# A nanobody against a Micrococcaceae antibiotic biosynthesis monooxygenase

The surface this nanobody covers is a patch of helices, strands and adjoining loops on an antibiotic biosynthesis monooxygenase from Micrococcaceae. The structures are computed, and every effect on binding is a prediction drawn from them rather than a measurement.

Target, possibly one domain of the enzyme: MILEHARFTIHPGQEQAFEDAYQRLRGTLLQAPGCRSAQLHRSAEHEGVYLLWVGWDTVAHHTDHFPETDQGKEVIATFAPFLAGADVNHFDAEPL

Starting nanobody: QVKLQQSGGGLVQPGGSLRLSCAASESISGVHIMGWYRQAPGNQRELVATITRDGDAMYADSVKGRFTISRDNAKNTVYLQMNNLEPGDTAVYYCNLRIFDADFGHEDYWGQGTQVTVSS

Folding the sequences together gives this model.
Amino acid sequence: MILEHARFTIHPGQEQAFEDAYQRLRGTLLQAPGCRSAQLHRSAEHEGVYLLWVGWDTVAHHTDHFPETDQGKEVIATFAPFLAGADVNHFDAEPL
Amino acid sequence: QVKLQQSGGGLVQPGGSLRLSCAASESISGVHIMGWYRQAPGNQRELVATITRDGDAMYADSVKGRFTISRDNAKNTVYLQMNNLEPGDTAVYYCNLRIFDADFGHEDYWGQGTQVTVSS
């Protein structure tokens, strides 16, 4: 079980449109093979900064398989126009 | 390596119009965004407008209703029509191509920049 930690910086003025787009896509993301959970959070400190937290069975389900699925193609293409930047990392889901 | 060749720009009076063009040296497969950024002296580079492969456009609030981005996929070219220009639009305008990989990582390609000057 892996947690994807995706920190998104959204173009100024596009924040509400991005949030609306996420709400429409959440179901599609959750249908992707190996995806177990998805949550989007606003940064408390910085306008236009978001954390997308996604549970995956393995890193490969996200990095290798997801982009080749219909779900992955749709999610990536929908989010891409909103992104001023992205920083994506993976963590073991089991707490120490 | 893809190259971006810009044309257009120059000096114009307030209320005037200019059209910028940017041609990519090759067609781009996969998820990508083309667009325009601008940078005035002493400021950070800021987004002006973007357009997807399918023609969906996004604009900075400061230019909505005055600027129009478009693209010609057969020519790998993006255009920026700038109307009702104001002194605050004075900047170097950069064409951008952003290509996305599977995990939202991206590479940026930039045009050479063109000066737009709106006389006060």

Numbering is sequential along each chain, with no antibody scheme. All substitutions are in the nanobody, and target residues are identified as such. Each design is built on and compared with the reference, the best so far, which is initially the starting nanobody.

## Lys33 and Tyr98

Q: What's the verdict on lysine in place of Ile33 and tyrosine in place of Arg98?

A: Unfavourable, with weaker predicted binding. In the reference, Ile33 of CDR1 rests on the target's Ala80 and Pro81, while Arg98 of CDR3 hydrogen-bonds to the target backbone at Leu83 and Ala84. The variant has no reliable placement, and either substitution could be responsible.

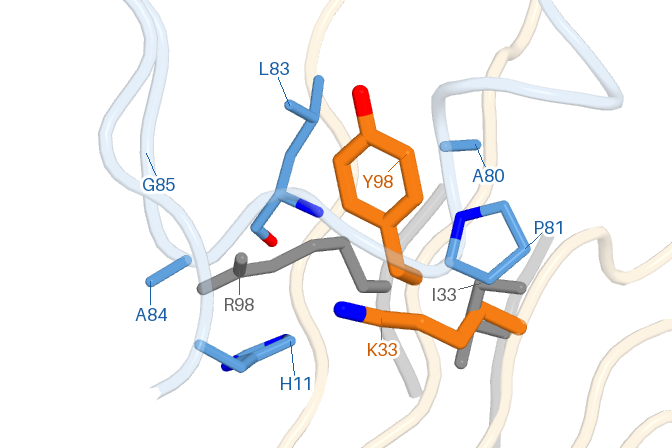
Lys33 and Tyr98, overlaid on the reference pose near target Ala80, Pro81, Leu83 and Ala84, with old side chains gray, new ones orange and target residues blue. The close-ups each come from a single predicted structure, whose polar contacts are dashed; some don't hold up in repeat predictions, and the text doesn't count them.

## Arg105

Q: How does arginine in place of Gly105 affect the thermodynamic favourability of binding?

A: It is predicted to be about the same. This CDR3 glycine has no stable contact, and arginine only grazes the target's Val88, apparently adding little. Glycine stays.

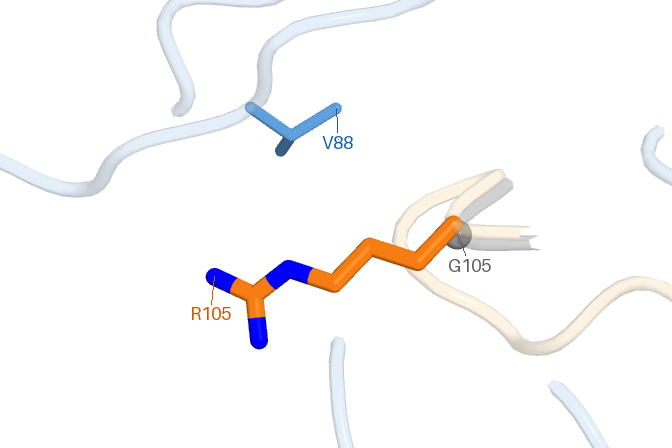
Arg105 with target Val88.

## Gln33, Val52 and Phe103

Q: Would glutamine in place of Ile33, valine in place of Thr52 and phenylalanine in place of Asp103 tighten or loosen the grip?

A: Loosen it, by prediction. Thr52 of CDR2 lightly touches the target's Pro81, and Asp103 of CDR3 brushes its His62 and Val88. Polar glutamine may suit the nonpolar patch under position 33 poorly, but the variant's pose is too uncertain to tell.

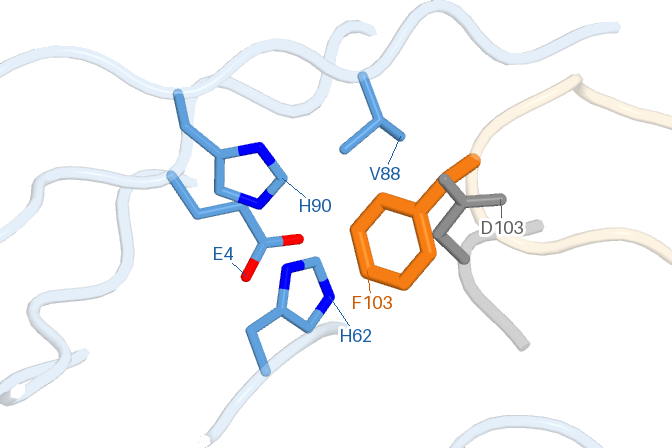
Phe103, overlaid on the reference pose near target His62 and Val88.

## Tyr52, Gly102 and Ile104

Q: Is binding diminished with tyrosine in place of Thr52, glycine in place of Ala102 and isoleucine in place of Phe104?

A: Yes, predicted binding is diminished, and no dependable pose emerges. In the reference's CDR3, Ala102 meets the target's Pro67, and Phe104 nestles among its hydrophobic Phe8, Ile76, Phe79 and Leu83. Isoleucine may fill that space less well, though the other substitutions could contribute.

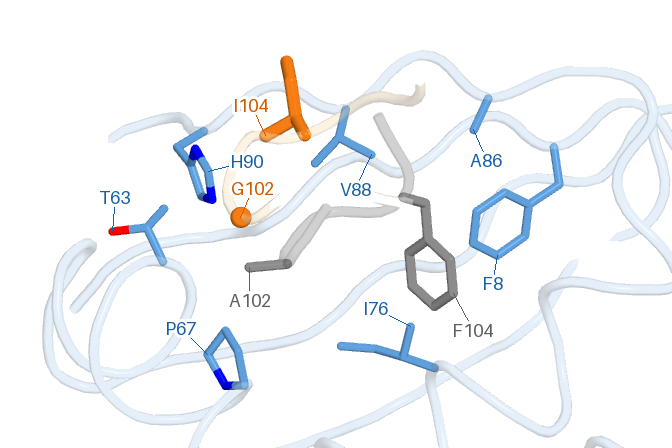
Ile104 and Gly102, overlaid on the reference pose near target Phe8, Pro67 and Ile76.

## Thr33, Leu100 and Leu104

Q: What's the verdict on threonine in place of Ile33 and leucine in place of both Phe100 and Phe104?

A: Unfavourable, with weaker computed binding. Ile33 and CDR3's Phe100 both lean on the target's Ala80. All three substitutions shrink hydrophobic side chains at the interface, but the unresolved pose cannot show which matters.

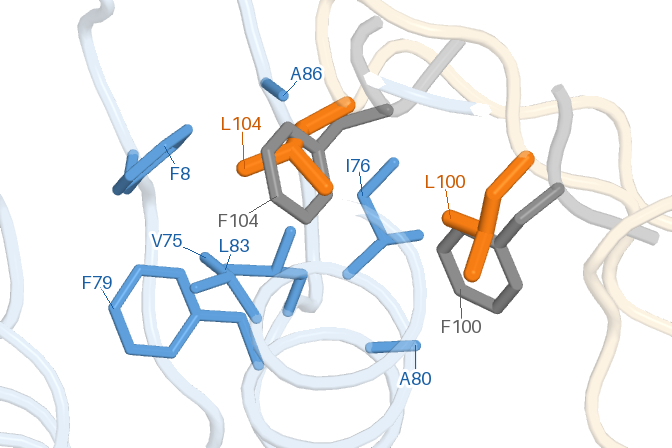
Leu100 and Leu104 with target Phe8, Ile76, Ala80 and Leu83.

## Thr100 and Asn103

Q: How do threonine in place of Phe100 and asparagine in place of Asp103 affect the favourability of binding?

A: It is predicted to go down. A small polar group replaces the ring on the target's Ala80, and position 103 loses its charge. With the complex uncertain, neither can be singled out.

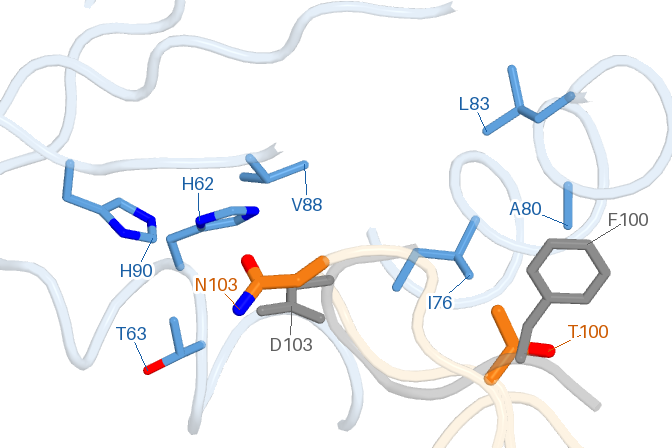
Thr100 and Asn103 with target His62, Ala80 and Val88.

## Ile31, Tyr100 and Gly106

Q: Would isoleucine in place of Val31, tyrosine in place of Phe100 and glycine in place of His106 tighten or loosen the grip?

A: The prediction is a looser grip. Val31 of CDR1 lies against the target's Ile76, and His106 of CDR3 skims its strand from Ala84 to Ala86. The variant adds a hydroxyl at 100 and removes the side chain at 106, but yields no trustworthy contacts to explain the decline.

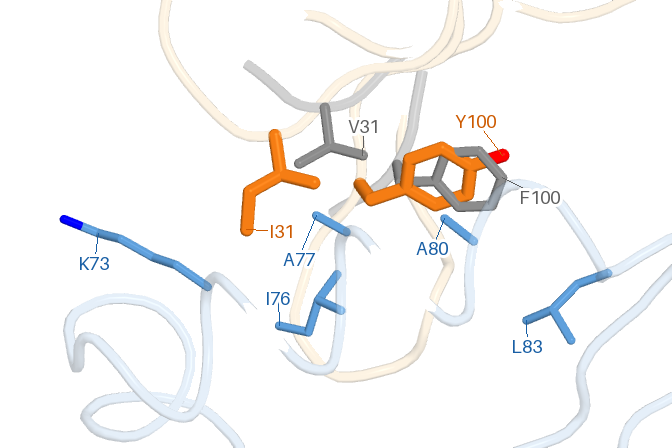
Ile31 and Tyr100 with target Ile76, Ala77 and Ala80.

## Lys59, Glu100 and Leu104

Q: Is binding diminished with lysine in place of Tyr59, glutamate in place of Phe100 and leucine in place of Phe104?

A: Yes, it is expected to weaken, with no settled pose. Tyr59 of CDR2 only brushes the target's Gln14. A charge beside the target's nonpolar Ala80 and the lost ring at 104 are plausible, unseparated causes.

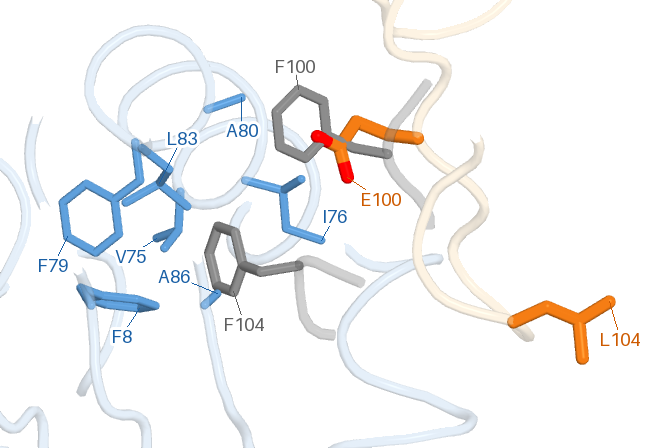
Glu100 and Leu104, overlaid on the reference pose near target Phe8, Phe79 and Ala80.

## Lys98

Q: What's the verdict on lysine in place of Arg98?

A: Neutral: predicted binding hardly changes. Lysine loses arginine's hydrogen bonds, and framework Leu47 leaves the target's His11. New contacts may compensate, as Val31, Ala102 and Phe104 reach the target's Lys73, His62 and Ala80, respectively. Arginine stays.

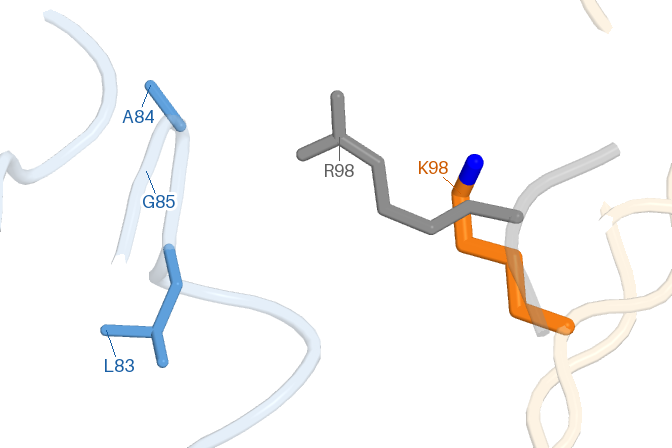
Lys98 with target Leu83, Ala84 and Gly85.

## Ile31

Q: How does isoleucine in place of Val31 affect the favourability of binding?

A: It goes up in the prediction. Both side chains sit on the target's Ile76, and isoleucine's extra carbon probably covers that helix more fully while keeping valine's branching near the backbone. This design becomes the reference.

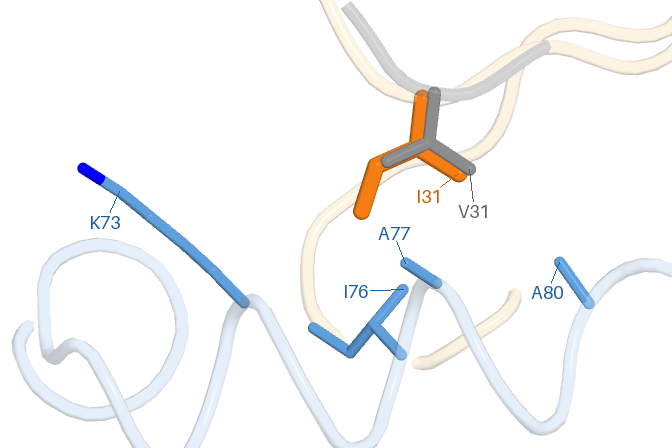
Ile31 with target Lys73, Ile76, Ala77 and Ala80.

## Val33 and Gly102

Q: Would valine in place of Ile33 and glycine in place of Ala102 tighten or loosen the grip?

A: Tighten it, by prediction. Valine keeps the nonpolar contact with the target's Ala80 and Pro81, while glycine gives up alanine's packing and just grazes the target's Pro67 and Ile76. The contacts do not explain the gain. Both substitutions enter the reference.

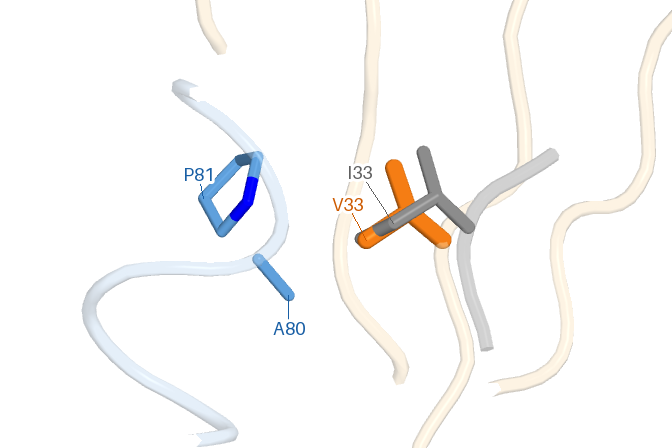
Val33 with target Ala80 and Pro81.

## Lys98, Gly104 and Phe106

Q: Is binding diminished with lysine in place of Arg98, glycine in place of Phe104 and phenylalanine in place of His106?

A: No, predicted binding is about level. Lysine loses the hydrogen bond to the target's Leu83, and glycine only skims the hydrophobic cluster. However, Phe106 lies along the target's Ala84, Gly85 and Ala86, where histidine had no lasting contact, and Asp103 gains a backbone hydrogen bond with the target's His62. These gains may offset the losses. The reference stands.

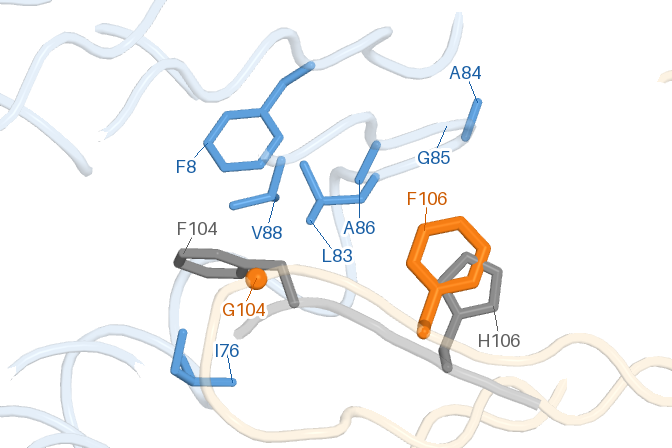
Gly104 and Phe106 with target Phe8, Leu83, Gly85 and Ala86.

## Gly104

Q: What's the verdict on glycine in place of Phe104 alone?

A: Strongly unfavourable, with much weaker predicted binding and no reliable pose. The ring among the target's Phe8, Ile76, Phe79 and Leu83 appears to be an anchor, and here nothing makes up for its removal.

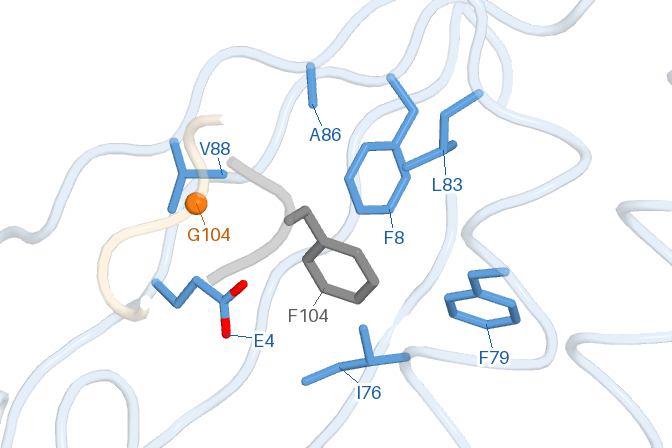
Gly104 with target Phe8, Ile76, Phe79 and Leu83.

## Ser31, Arg59 and Tyr104

Q: How do serine in place of Ile31, arginine in place of Tyr59 and tyrosine in place of Phe104 affect the favourability of binding?

A: It is predicted to fall sharply. In the reference, Ile31 spans the target's Lys73, Ile76 and Ala77, and Tyr59 makes a backbone hydrogen bond with its Gln14. Serine offers less nonpolar surface, and Tyr104 would bring a hydroxyl into hydrophobic surroundings. The uncertain pose leaves the cause open.

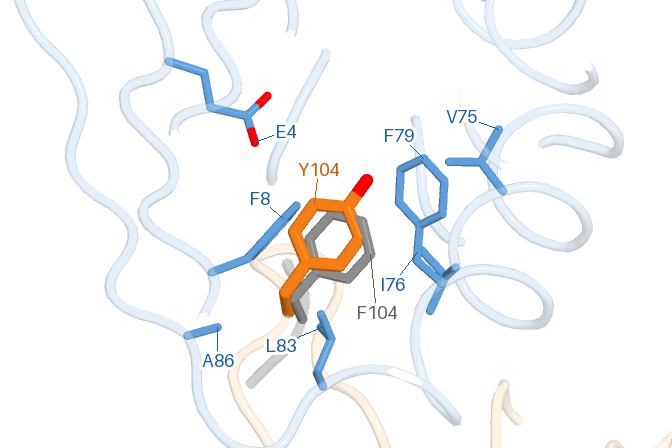
Tyr104 with target Phe8, Ile76, Phe79 and Leu83.

## Val100, Thr103 and Phe106

Q: Would valine in place of Phe100, threonine in place of Asp103 and phenylalanine in place of His106 tighten or loosen the grip?

A: The prediction is a tighter grip. Valine keeps the contact with the target's Ala80. Threonine settles against the target's His62 and Thr63, where aspartate made only glancing contacts, and Phe106 covers its Leu83, Gly85 and Ala86. The added packing probably helps, though credit cannot be divided. All three join the reference.

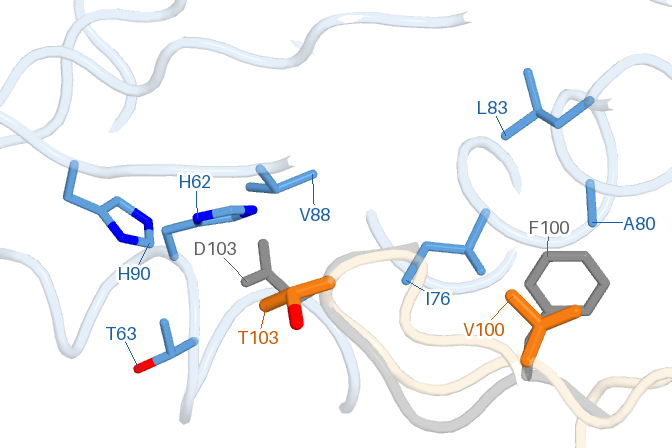
Val100 and Thr103 with target His62, Thr63 and Ala80.

## Lys98 and Gly104

Q: Is binding diminished with lysine in place of Arg98 and glycine in place of Phe104 in this reference?

A: Yes, predicted binding is greatly diminished. The nanobody shifts, and position 104 leaves the hydrophobic cluster. Lysine keeps the hydrogen bond to the target's Leu83 but not Ala84. Ile31 slips off the target's Ile76 and Ala77, and new framework contacts do not appear to compensate. Phe106 is present, so it cannot by itself guarantee tolerance of this pair.

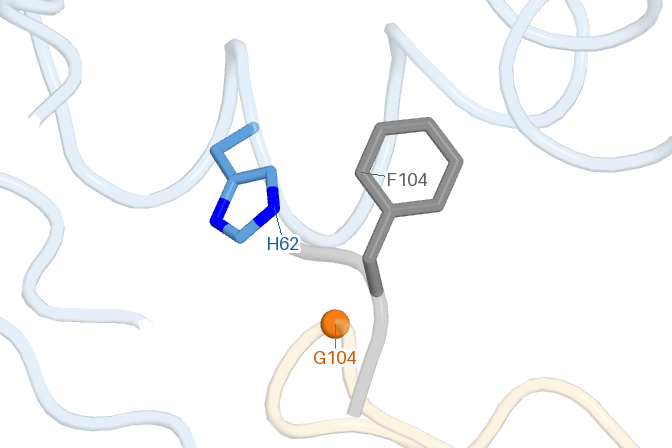
Gly104 near target His62, with the old binder overlaid on the new pose.

## Gly104 in the current reference

Q: What's the verdict on glycine in place of Phe104, with Arg98 retained?

A: Strongly unfavourable, with much weaker computed binding. Glycine merely brushes the target's Ala86 and Val88, and Val33 and Val100 both lose its Ala80. Despite new contacts elsewhere, this suggests the ring also holds its neighbours in position.

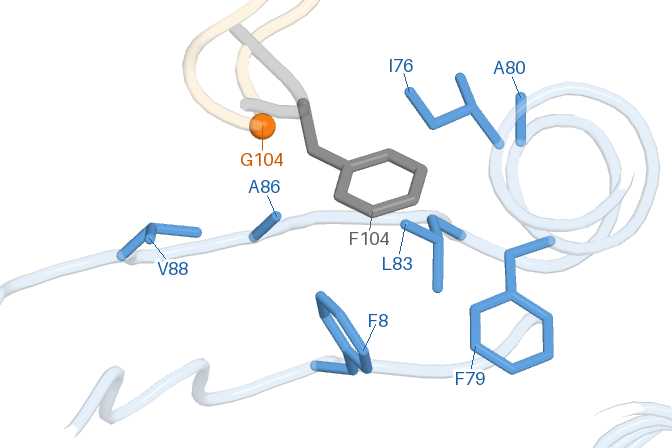
Gly104 with target Phe8, Ile76, Phe79, Ala80 and Leu83.

## Lys98 in the current reference

Q: How does lysine in place of Arg98, with Phe104 retained, affect the favourability of binding?

A: It is predicted to drop steeply. Lysine still hydrogen-bonds to the target's Leu83 but loses Ala84, and it rests on the target's Ala80, which Val100 no longer touches. Arginine's broader hydrogen-bonding group may bridge that backbone better. Since the starting design tolerates lysine, the cost seems to depend on the surrounding residues.

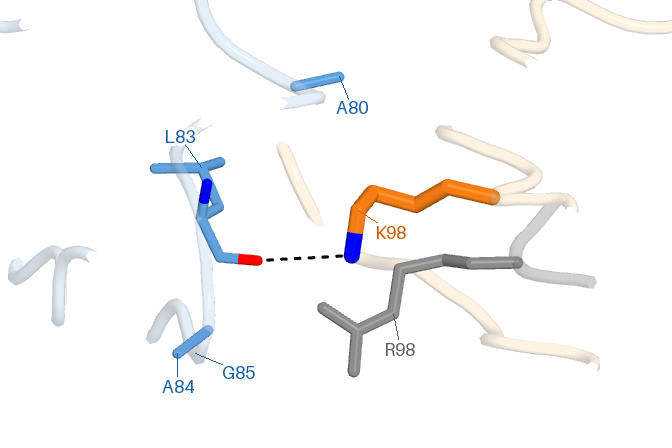
Lys98 with target Ala80, Leu83 and Ala84.

## Leu31

Q: Would leucine in place of Ile31 tighten or loosen the grip?

A: Loosen it greatly, by prediction. Both isomers touch the target's Ile76 and Ala77, so the contacts do not explain the difference. Branching next to the backbone, shared by valine and isoleucine, may suit the loop or the helix surface better.

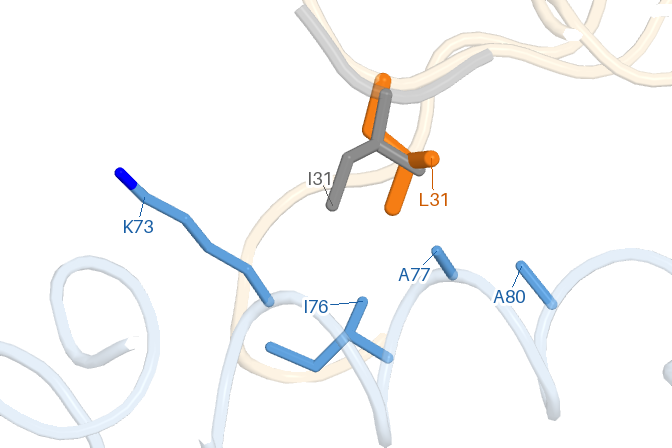
Leu31 with target Lys73, Ile76, Ala77 and Ala80.

## What this target wants

The best design overall carries Ile31, Val33, Val100, Gly102, Thr103 and Phe106. Its predicted binding is far better than the starting nanobody's, and its interface is modelled with confidence.

Final nanobody: QVKLQQSGGGLVQPGGSLRLSCAASESISGIHVMGWYRQAPGNQRELVATITRDGDAMYADSVKGRFTISRDNAKNTVYLQMNNLEPGDTAVYYCNLRIVDGTFGFEDYWGQGTQVTVSS

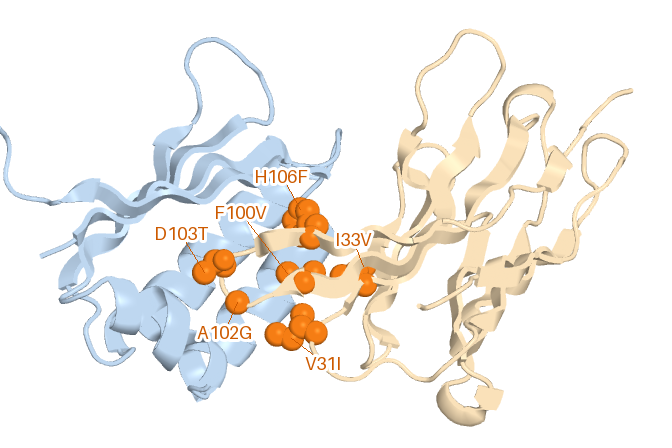
The final complex, with the target pale blue, the nanobody pale orange and side chains that differ from the start as orange spheres.

The predictions favour a largely hydrophobic interface, anchored by Phe104 among the target's Phe8, Ile76, Phe79 and Leu83, with Arg98 hydrogen-bonding to the target backbone at Leu83 and Ala84. Along the target's helix, they favour branched nonpolar side chains: isoleucine at 31 against Ile76 and Ala77, and valines at 33 and 100 around Ala80. Phe106 on the target's strand and Thr103 by its His62 and Thr63 extend the packing, although these, like the valines and Gly102, are supported only in combination. The nanobody's Leu47, Thr52, Met58 and Tyr59 complete the interface around the target's His11, Gln14, Pro81 and Phe82.

In the final design, the predictions argue against glycine at 104, lysine at 98 and leucine at 31. Polar or charged residues at 33 and 100 also look unpromising, though they appear only alongside other substitutions.